# Nanobody variants against the nickel metallochaperone HypA

The target is the hydrogenase maturation nickel metallochaperone HypA from unclassified Bacillota, possibly a single domain of it.

Target sequence: MHDTFLFENIKKEVFAICEKIEIKKLTKMNVSVYEDSHVNEETLYHCLKETNNPLIGQWTKVEVEYNNPERLTAIINQVEGESFETSI

Starting nanobody, numbered sequentially along the chain: QVKLQQSGGGLVQPGGSLRLSCAASESFFRTDVMGWYRQAPGNQRELVATITGGGTTNYADSVKGRFTISRDNAKNTVYLQMNNLEPGDTAVYYCNLERLLGPHSLALYWGQGTQVTVSS

Predicted starting complex, target first:
Amino acid sequence: MHDTFLFENIKKEVFAICEKIEIKKLTKMNVSVYEDSHVNEETLYHCLKETNNPLIGQWTKVEVEYNNPERLTAIINQVEGESFETSI
Amino acid sequence: QVKLQQSGGGLVQPGGSLRLSCAASESFFRTDVMGWYRQAPGNQRELVATITGGGTTNYADSVKGRFTISRDNAKNTVYLQMNNLEPGDTAVYYCNLERLLGPHSLALYWGQGTQVTVSS
């Protein structure tokens, strides 16, 4: 079990958050995982980009912290993005 | 970056009460919206309560009359008072801050999560 479940959970949660609040471009995300996790900025970005979701692009910055004592879960610390224009 | 540190939670019997706290590392902006979400295993994270900078509150139907959200801007802290707890309230509770960064840009911050368990 080398973090496949963790990658999928992070992906699902981040996309659900972005959809609920109508973020169109994910510009930054920050997650906390366990210290020895194979989740890092590069692997997580690749995992997200492989979905071909238009939220993810070269504008997307992924940050990973290794300070979560729980092995099976990630903490989504921050999501930042550009929302749909609803008023100007 | 805003960091949200949660405390409070624990094990309680049905009918009991708990108070959750969430301290922010920075002062709240007047346009910040603070809230509490919860997630039971196998479920999506659901909204529990929100409070605006002006003090307007909103609650999920399942907790109305039992839960109260409040904020103390001087302490950079938001609270969730939970009364008459039921087994269905068992979940990990997350505090949330929604902050506008610009006309079309926003950030969401979450705390680390606090387990609440209601069991007989």

All structures and effects described here come from computation, and none was measured by experiment.

## Glu98Lys

Glu98Lys, in the nanobody's CDR3, improves predicted binding and becomes the running best. Neither side chain holds a steady contact with HypA, so the contacts do not explain the gain. The target is acidic overall, and exchanging a negative charge for a positive one may help at a distance.

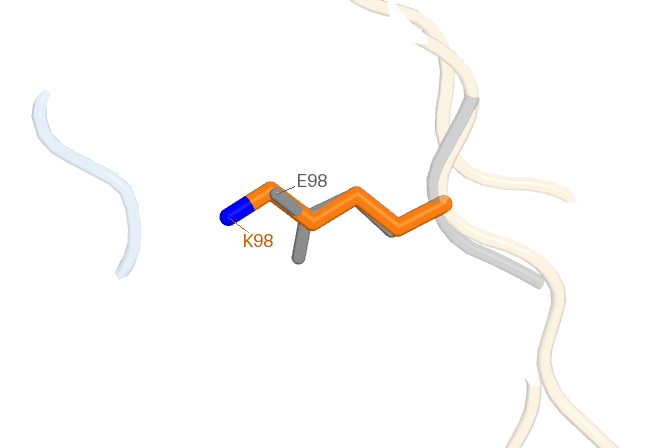
Glu98Lys, with no target residue near enough to draw; in the close-ups, old side chains are gray, new ones orange and target residues blue. Dashes in these pictures mark polar contacts in a single prediction; the text goes by what most predictions agree on, which may be fewer bonds.

## Leu108Arg

With Leu108Arg, computed binding goes down. The CDR3 leucine rests against the target's Ile21 and makes a backbone hydrogen bond with its Val79. The arginine variant cannot be placed reliably, so its contacts are unknown, but a long, charged side chain is plausibly a poor neighbor for these hydrophobic residues.

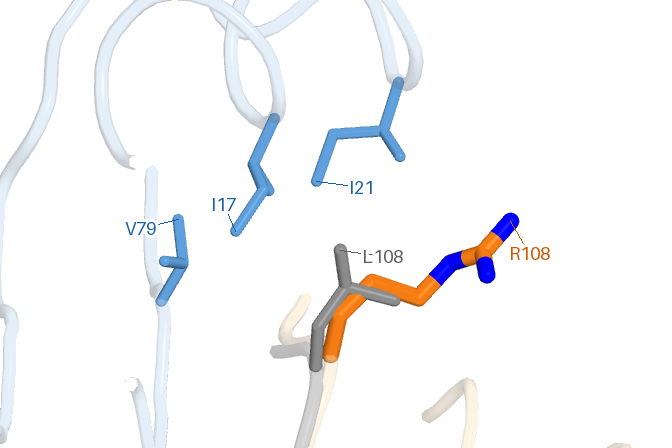
Leu108Arg beside target residues Ile17, Ile21 and Val79.

## Leu108Ile

The Leu108Ile variant is less likely to bind, by the model. Isoleucine keeps both the contact with HypA's Ile21 and the backbone bond to Val79, which leaves no obvious cause. Its branch point lies closer to the main chain and may fit less comfortably.

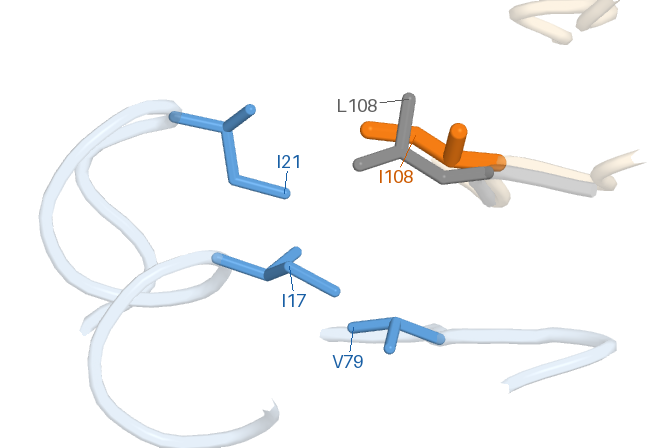
Leu108Ile with the target's Ile17, Ile21 and Val79.

## Leu108Glu

Predicted binding is reduced by Leu108Glu. Glutamate preserves the leucine's contacts with Ile21 and Val79 of the target. Elsewhere, nanobody Val33 reaches target Ile88, Leu100 reaches Thr86, and His104 gains a hydrogen bond to the Ser83 backbone. The cost of holding a carboxylate against a hydrophobic surface may outweigh these additions.

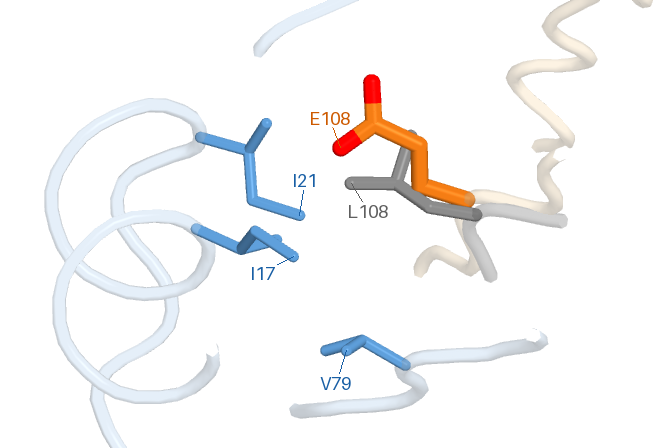
Leu108Glu near Ile17, Ile21 and Val79 of HypA.

## Leu108Val

Leu108Val lowers computed binding. Valine still meets the target's Ile21 and bonds to the Val79 backbone, while the nanobody adds contacts from Val33 to Ile88 and from Leu100 to Thr86 and Ile88. These changes do not account for the decline, though valine shares isoleucine's branching next to the main chain.

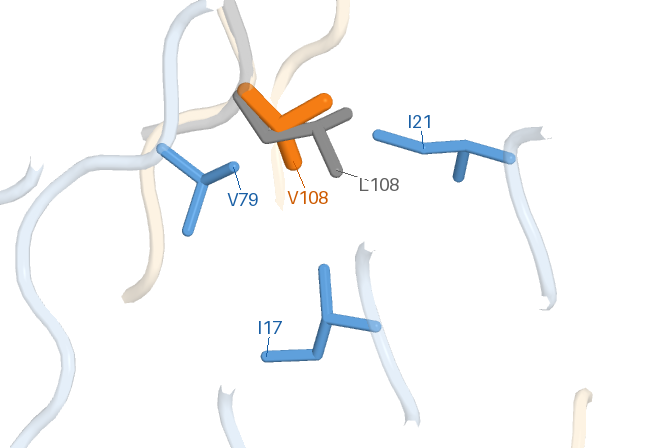
Leu108Val, drawn with target residues Ile17, Ile21 and Val79.

## Ser105Asp

Ser105Asp makes the nanobody less likely to bind, by the model. The CDR3 serine hydrogen-bonds to the backbone of HypA's Gly81, whereas the aspartate variant settles into no dependable arrangement. Aspartate normally cannot donate a side-chain hydrogen bond, and its charge may be unwelcome near the target's Glu82.

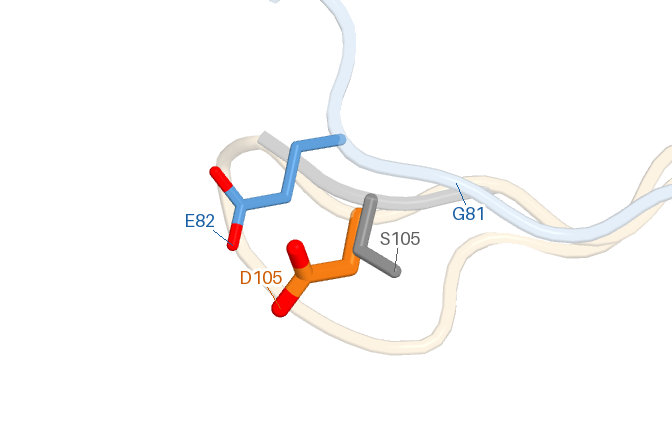
Ser105Asp alongside the target's Gly81 and Glu82.

## Leu108Ala

Computed binding goes up with Leu108Ala, which joins Lys98 in the running best. Alanine keeps the backbone bond to target Val79 but gives up the contact with Ile21. In the nanobody framework, Arg45 now lies against target Ile17, and Trp110 loses touch with Ile76.

The contact with Ile21 therefore appears dispensable. One reading is that a minimal side chain lets CDR3 settle more easily along the target's strand. Size alone cannot be the rule, since valine is also smaller than leucine and fares worse.

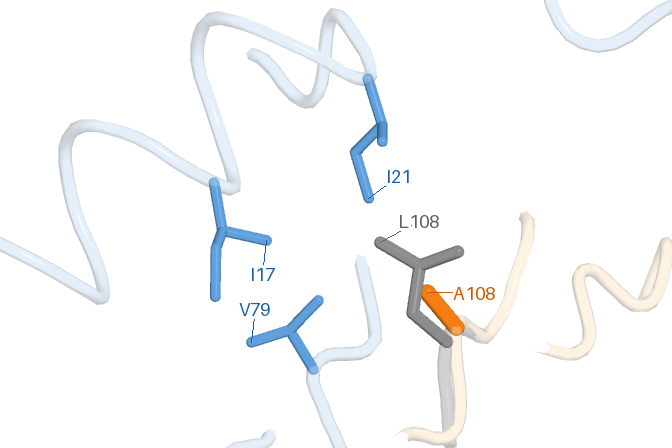
Leu108Ala next to Ile17, Ile21 and Val79 of the target.

## Gly102Ser

Gly102Ser sharply reduces predicted binding. This CDR3 glycine only grazes the target's Thr86, and serine has no lasting contact at all. So small a change in contact hardly explains so large a drop. More probably, the loop needs a backbone conformation that glycine adopts easily and serine does not.

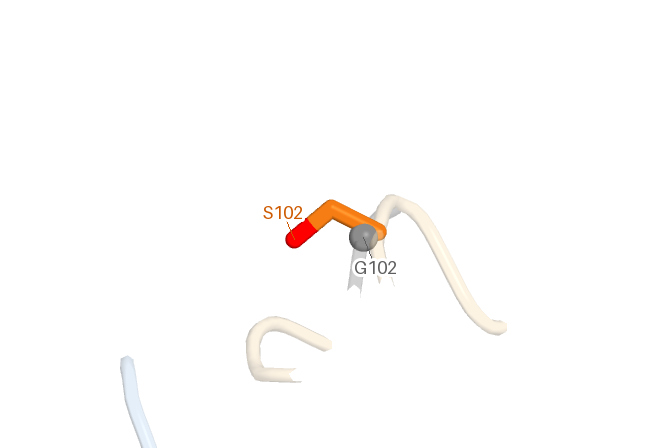
Gly102Ser, with no target residue close enough to be shown.

## Asp32Glu

Predicted binding is essentially unchanged by Asp32Glu in CDR1, and the running best keeps aspartate. Neither acid engages HypA consistently. A backbone hydrogen bond between nanobody Pro103 and target Thr86 disappears at no apparent cost, which suggests that it contributes little.

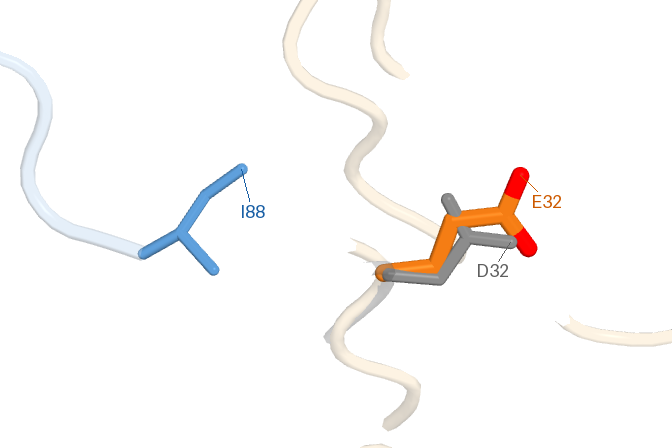
Asp32Glu and the target's Ile88.

## Ser105Pro

With Ser105Pro, the nanobody is far less likely to bind, by the model. In the running best, serine now makes only glancing contact with target Gly81, Glu82 and Thr86. The position of the proline variant on HypA is uncertain. Proline restricts the main chain and removes its amide hydrogen, which could distort the loop between His104 and Leu106, both backbone partners of the target.

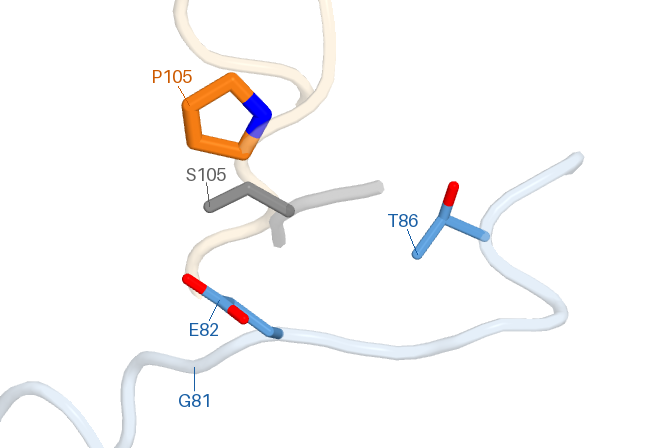
Ser105Pro laid onto the earlier design's pose, with target residues Gly81, Glu82 and Thr86.

## His104Lys

His104Lys leaves computed binding about level and is not carried forward. Histidine and lysine make the same backbone hydrogen bond with HypA's Ser83. Because this CDR3 contact runs through the main chain, the identity of the side chain may matter little.

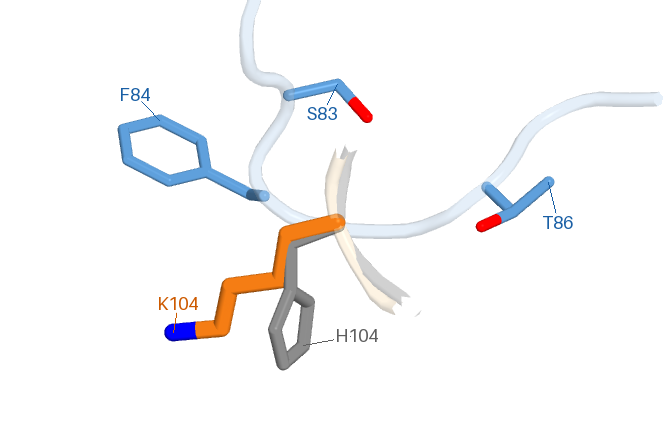
His104Lys beside the target's Ser83, Phe84 and Thr86.

## Leu100Val

Computed binding falls with Leu100Val. The CDR3 leucine spans Thr86 and Ile88 at the target's C-terminus, but the shorter valine reaches only Thr86. Nanobody Lys98 picks up a contact with Ile88, apparently without making up for the leucine's hydrophobic reach.

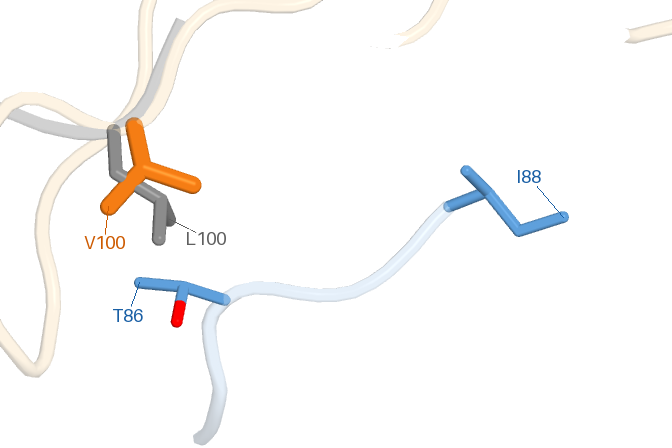
Leu100Val with Thr86 and Ile88 of HypA.

## Ala107Asn

Ala107Asn brings a large drop in predicted binding. The CDR3 alanine sits against target Glu80, and asparagine keeps that contact while also touching and hydrogen-bonding to Gln78. Elsewhere, nanobody Lys98 meets target Ile21, and Gln1 loses its hydrogen bond to Asn30. The larger polar side chain may shift the nanobody on the strand, costing more than the new bond returns.

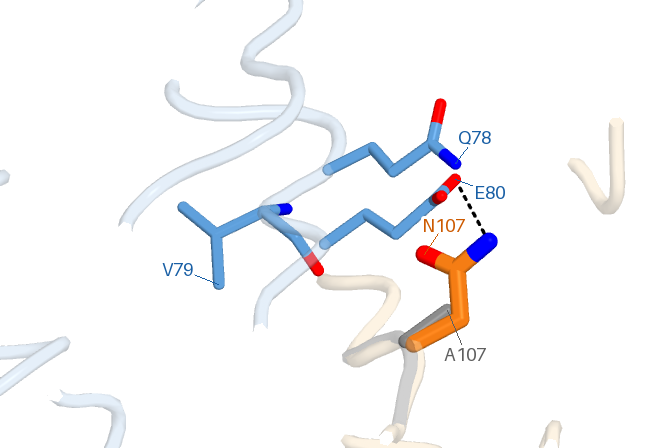
Ala107Asn alongside target residues Gln78, Val79 and Glu80.

## Tyr109Asp

The Tyr109Asp variant is more likely to bind, by the model, and takes over as the running best. Tyrosine, at the end of CDR3, simply leans on the target's Gln78. Aspartate stays against that residue and adds a hydrogen bond to it, and nanobody Gln1 comes into contact with Gln78 too. A compact acceptor seems to suit the glutamine's amide better than an aromatic ring does.

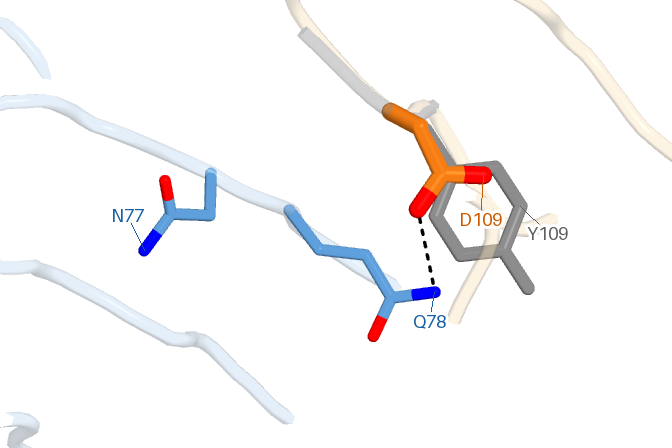
Tyr109Asp near the target's Asn77 and Gln78.

## Leu101Ile

Leu101Ile makes no appreciable difference to predicted binding, so leucine stays. Both CDR3 side chains lie against HypA's Glu80. The contact appears to accept either shape of a medium-sized aliphatic residue.

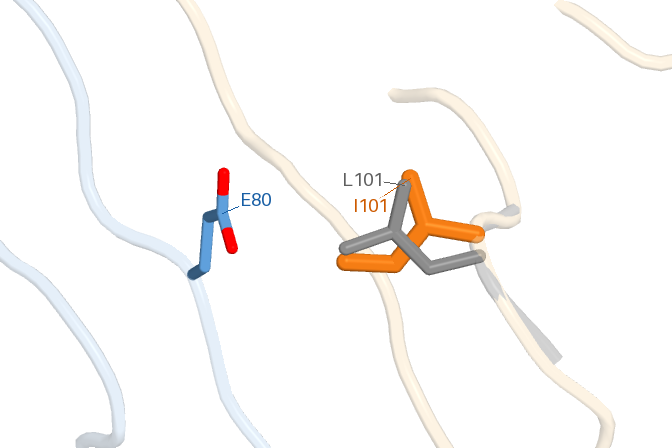
Leu101Ile next to Glu80 of the target.

## Ser105Thr

Computed binding goes down with Ser105Thr. Serine brushes target Gly81 and Glu82, and threonine does the same while also skimming Glu80. These faint contacts offer little explanation. Since aspartate and proline also lose ground, this part of the loop may need a small, uncharged residue with an unhindered backbone.

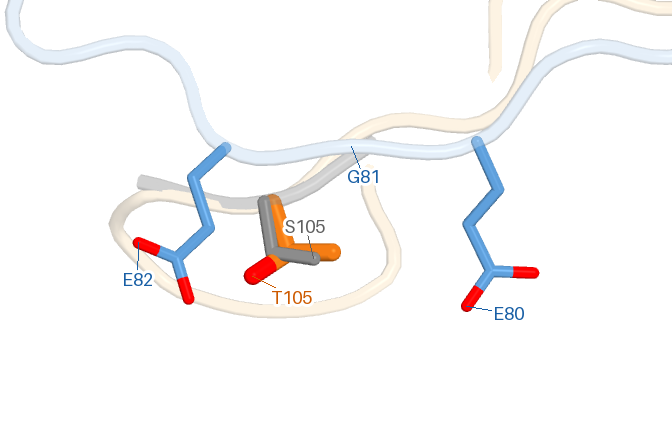
Ser105Thr with target residues Glu80, Gly81 and Glu82.

## Asp109Thr

Predicted binding is greatly reduced by Asp109Thr. Threonine still hydrogen-bonds to the target's Gln78 but no longer fits snugly against it, and nanobody Gln1 loses its bond to target Asn30. A hydrogen bond to Gln78 is thus not sufficient in the model. Aspartate's shape or charge probably matters too, though this variant cannot separate the two.

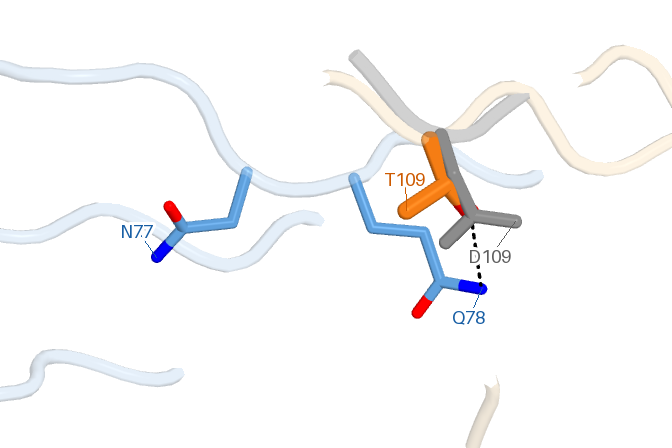
Asp109Thr beside Asn77 and Gln78 of HypA.

## Ala108Trp

Ala108Trp leaves the nanobody less likely to bind, by the model. Tryptophan retains the backbone bond to target Val79 and extends to Ile21 and Ile23, while nanobody Leu106 loses its own contact with Ile23. The ring appears to compete with a neighbor for the same surface, consistent with a site that does best with very little bulk.

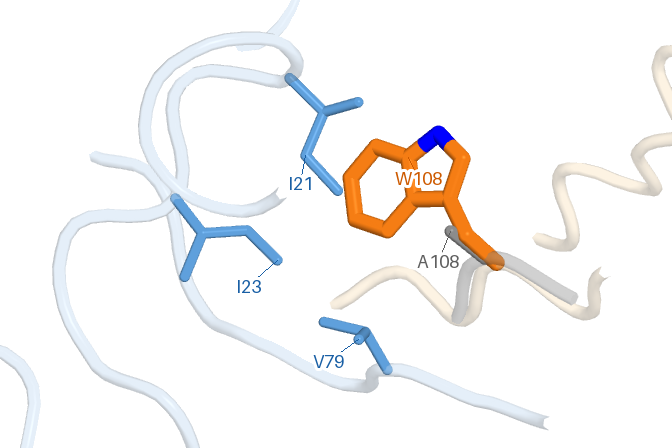
Ala108Trp with the target's Ile21, Ile23 and Val79.

## Val33Ile

With Val33Ile, computed binding holds about steady, and the mutation is not kept. The CDR1 valine has no persistent contact with HypA, while isoleucine reaches its Ile88. That residue ends the target chain and may be too mobile for an extra contact to add much.

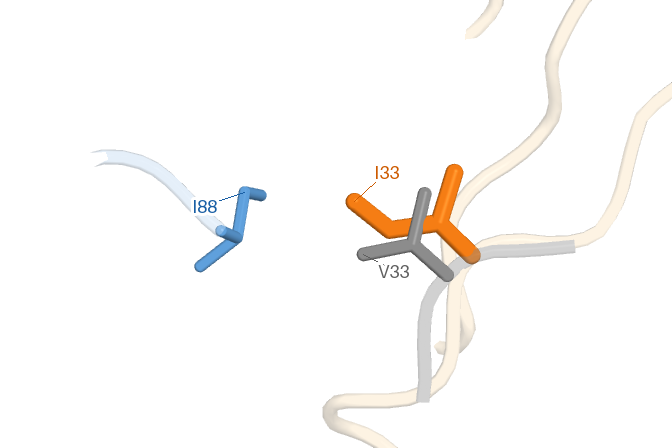
Val33Ile and target residue Ile88.

## The final design and what HypA favors

The best design overall carries Glu98Lys/Leu108Ala/Tyr109Asp. Its predicted binding is greatly improved over the starting nanobody, and its interface is modelled with confidence.

Final sequence: QVKLQQSGGGLVQPGGSLRLSCAASESFFRTDVMGWYRQAPGNQRELVATITGGGTTNYADSVKGRFTISRDNAKNTVYLQMNNLEPGDTAVYYCNLKRLLGPHSLAADWGQGTQVTVSS

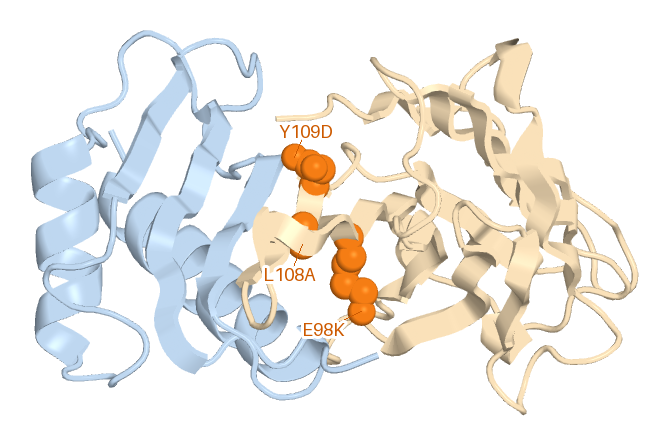
The whole final complex, with HypA pale blue, the nanobody pale orange and the side chains that differ from the start as orange spheres.

The predictions favor a binder that runs along the target's C-terminal strand and into the loop beyond it. Backbone hydrogen bonds join nanobody Trp110 to target Asn77, Ala108 to Val79, Leu106 to Gly81 and His104 to Ser83. Most large losses come from mutations within or just before this stretch, so preserving its shape looks like the first priority.

The framework supports this pairing. Nanobody Arg45 forms a salt bridge with Glu13 on the target's helix and also contacts Ile17 and Lys20, while Trp110 lies against Ile17 and Gln44 against Ala16. Lys3 pairs with target Glu65, Gln1 bonds to Asn30, and Gln112 meets Ile75. No variant mutates these framework residues, so their individual importance is untested.

Within CDR3, the model prefers small side chains at several positions: alanine at 107 against target Glu80, alanine at 108 by Val79, serine at 105 and glycine at 102. Aspartate is the best residue tried at 109, opposite Gln78. Leucine does better than valine at 100, near the target's tail, and lysine does better than glutamate at 98, possibly through long-range attraction. Positions 32, 33, 101 and 104 each tolerate the substitution tried, with no clear gain.

The predictions argue against bulk, charge or branching near the backbone at 108, against aspartate, proline or threonine at 105, and especially against serine at 102, asparagine at 107 and threonine in place of Asp109. Added contacts alone are a poor guide on this target, where the predictions seem to reward side chains that let the backbone pairing sit comfortably.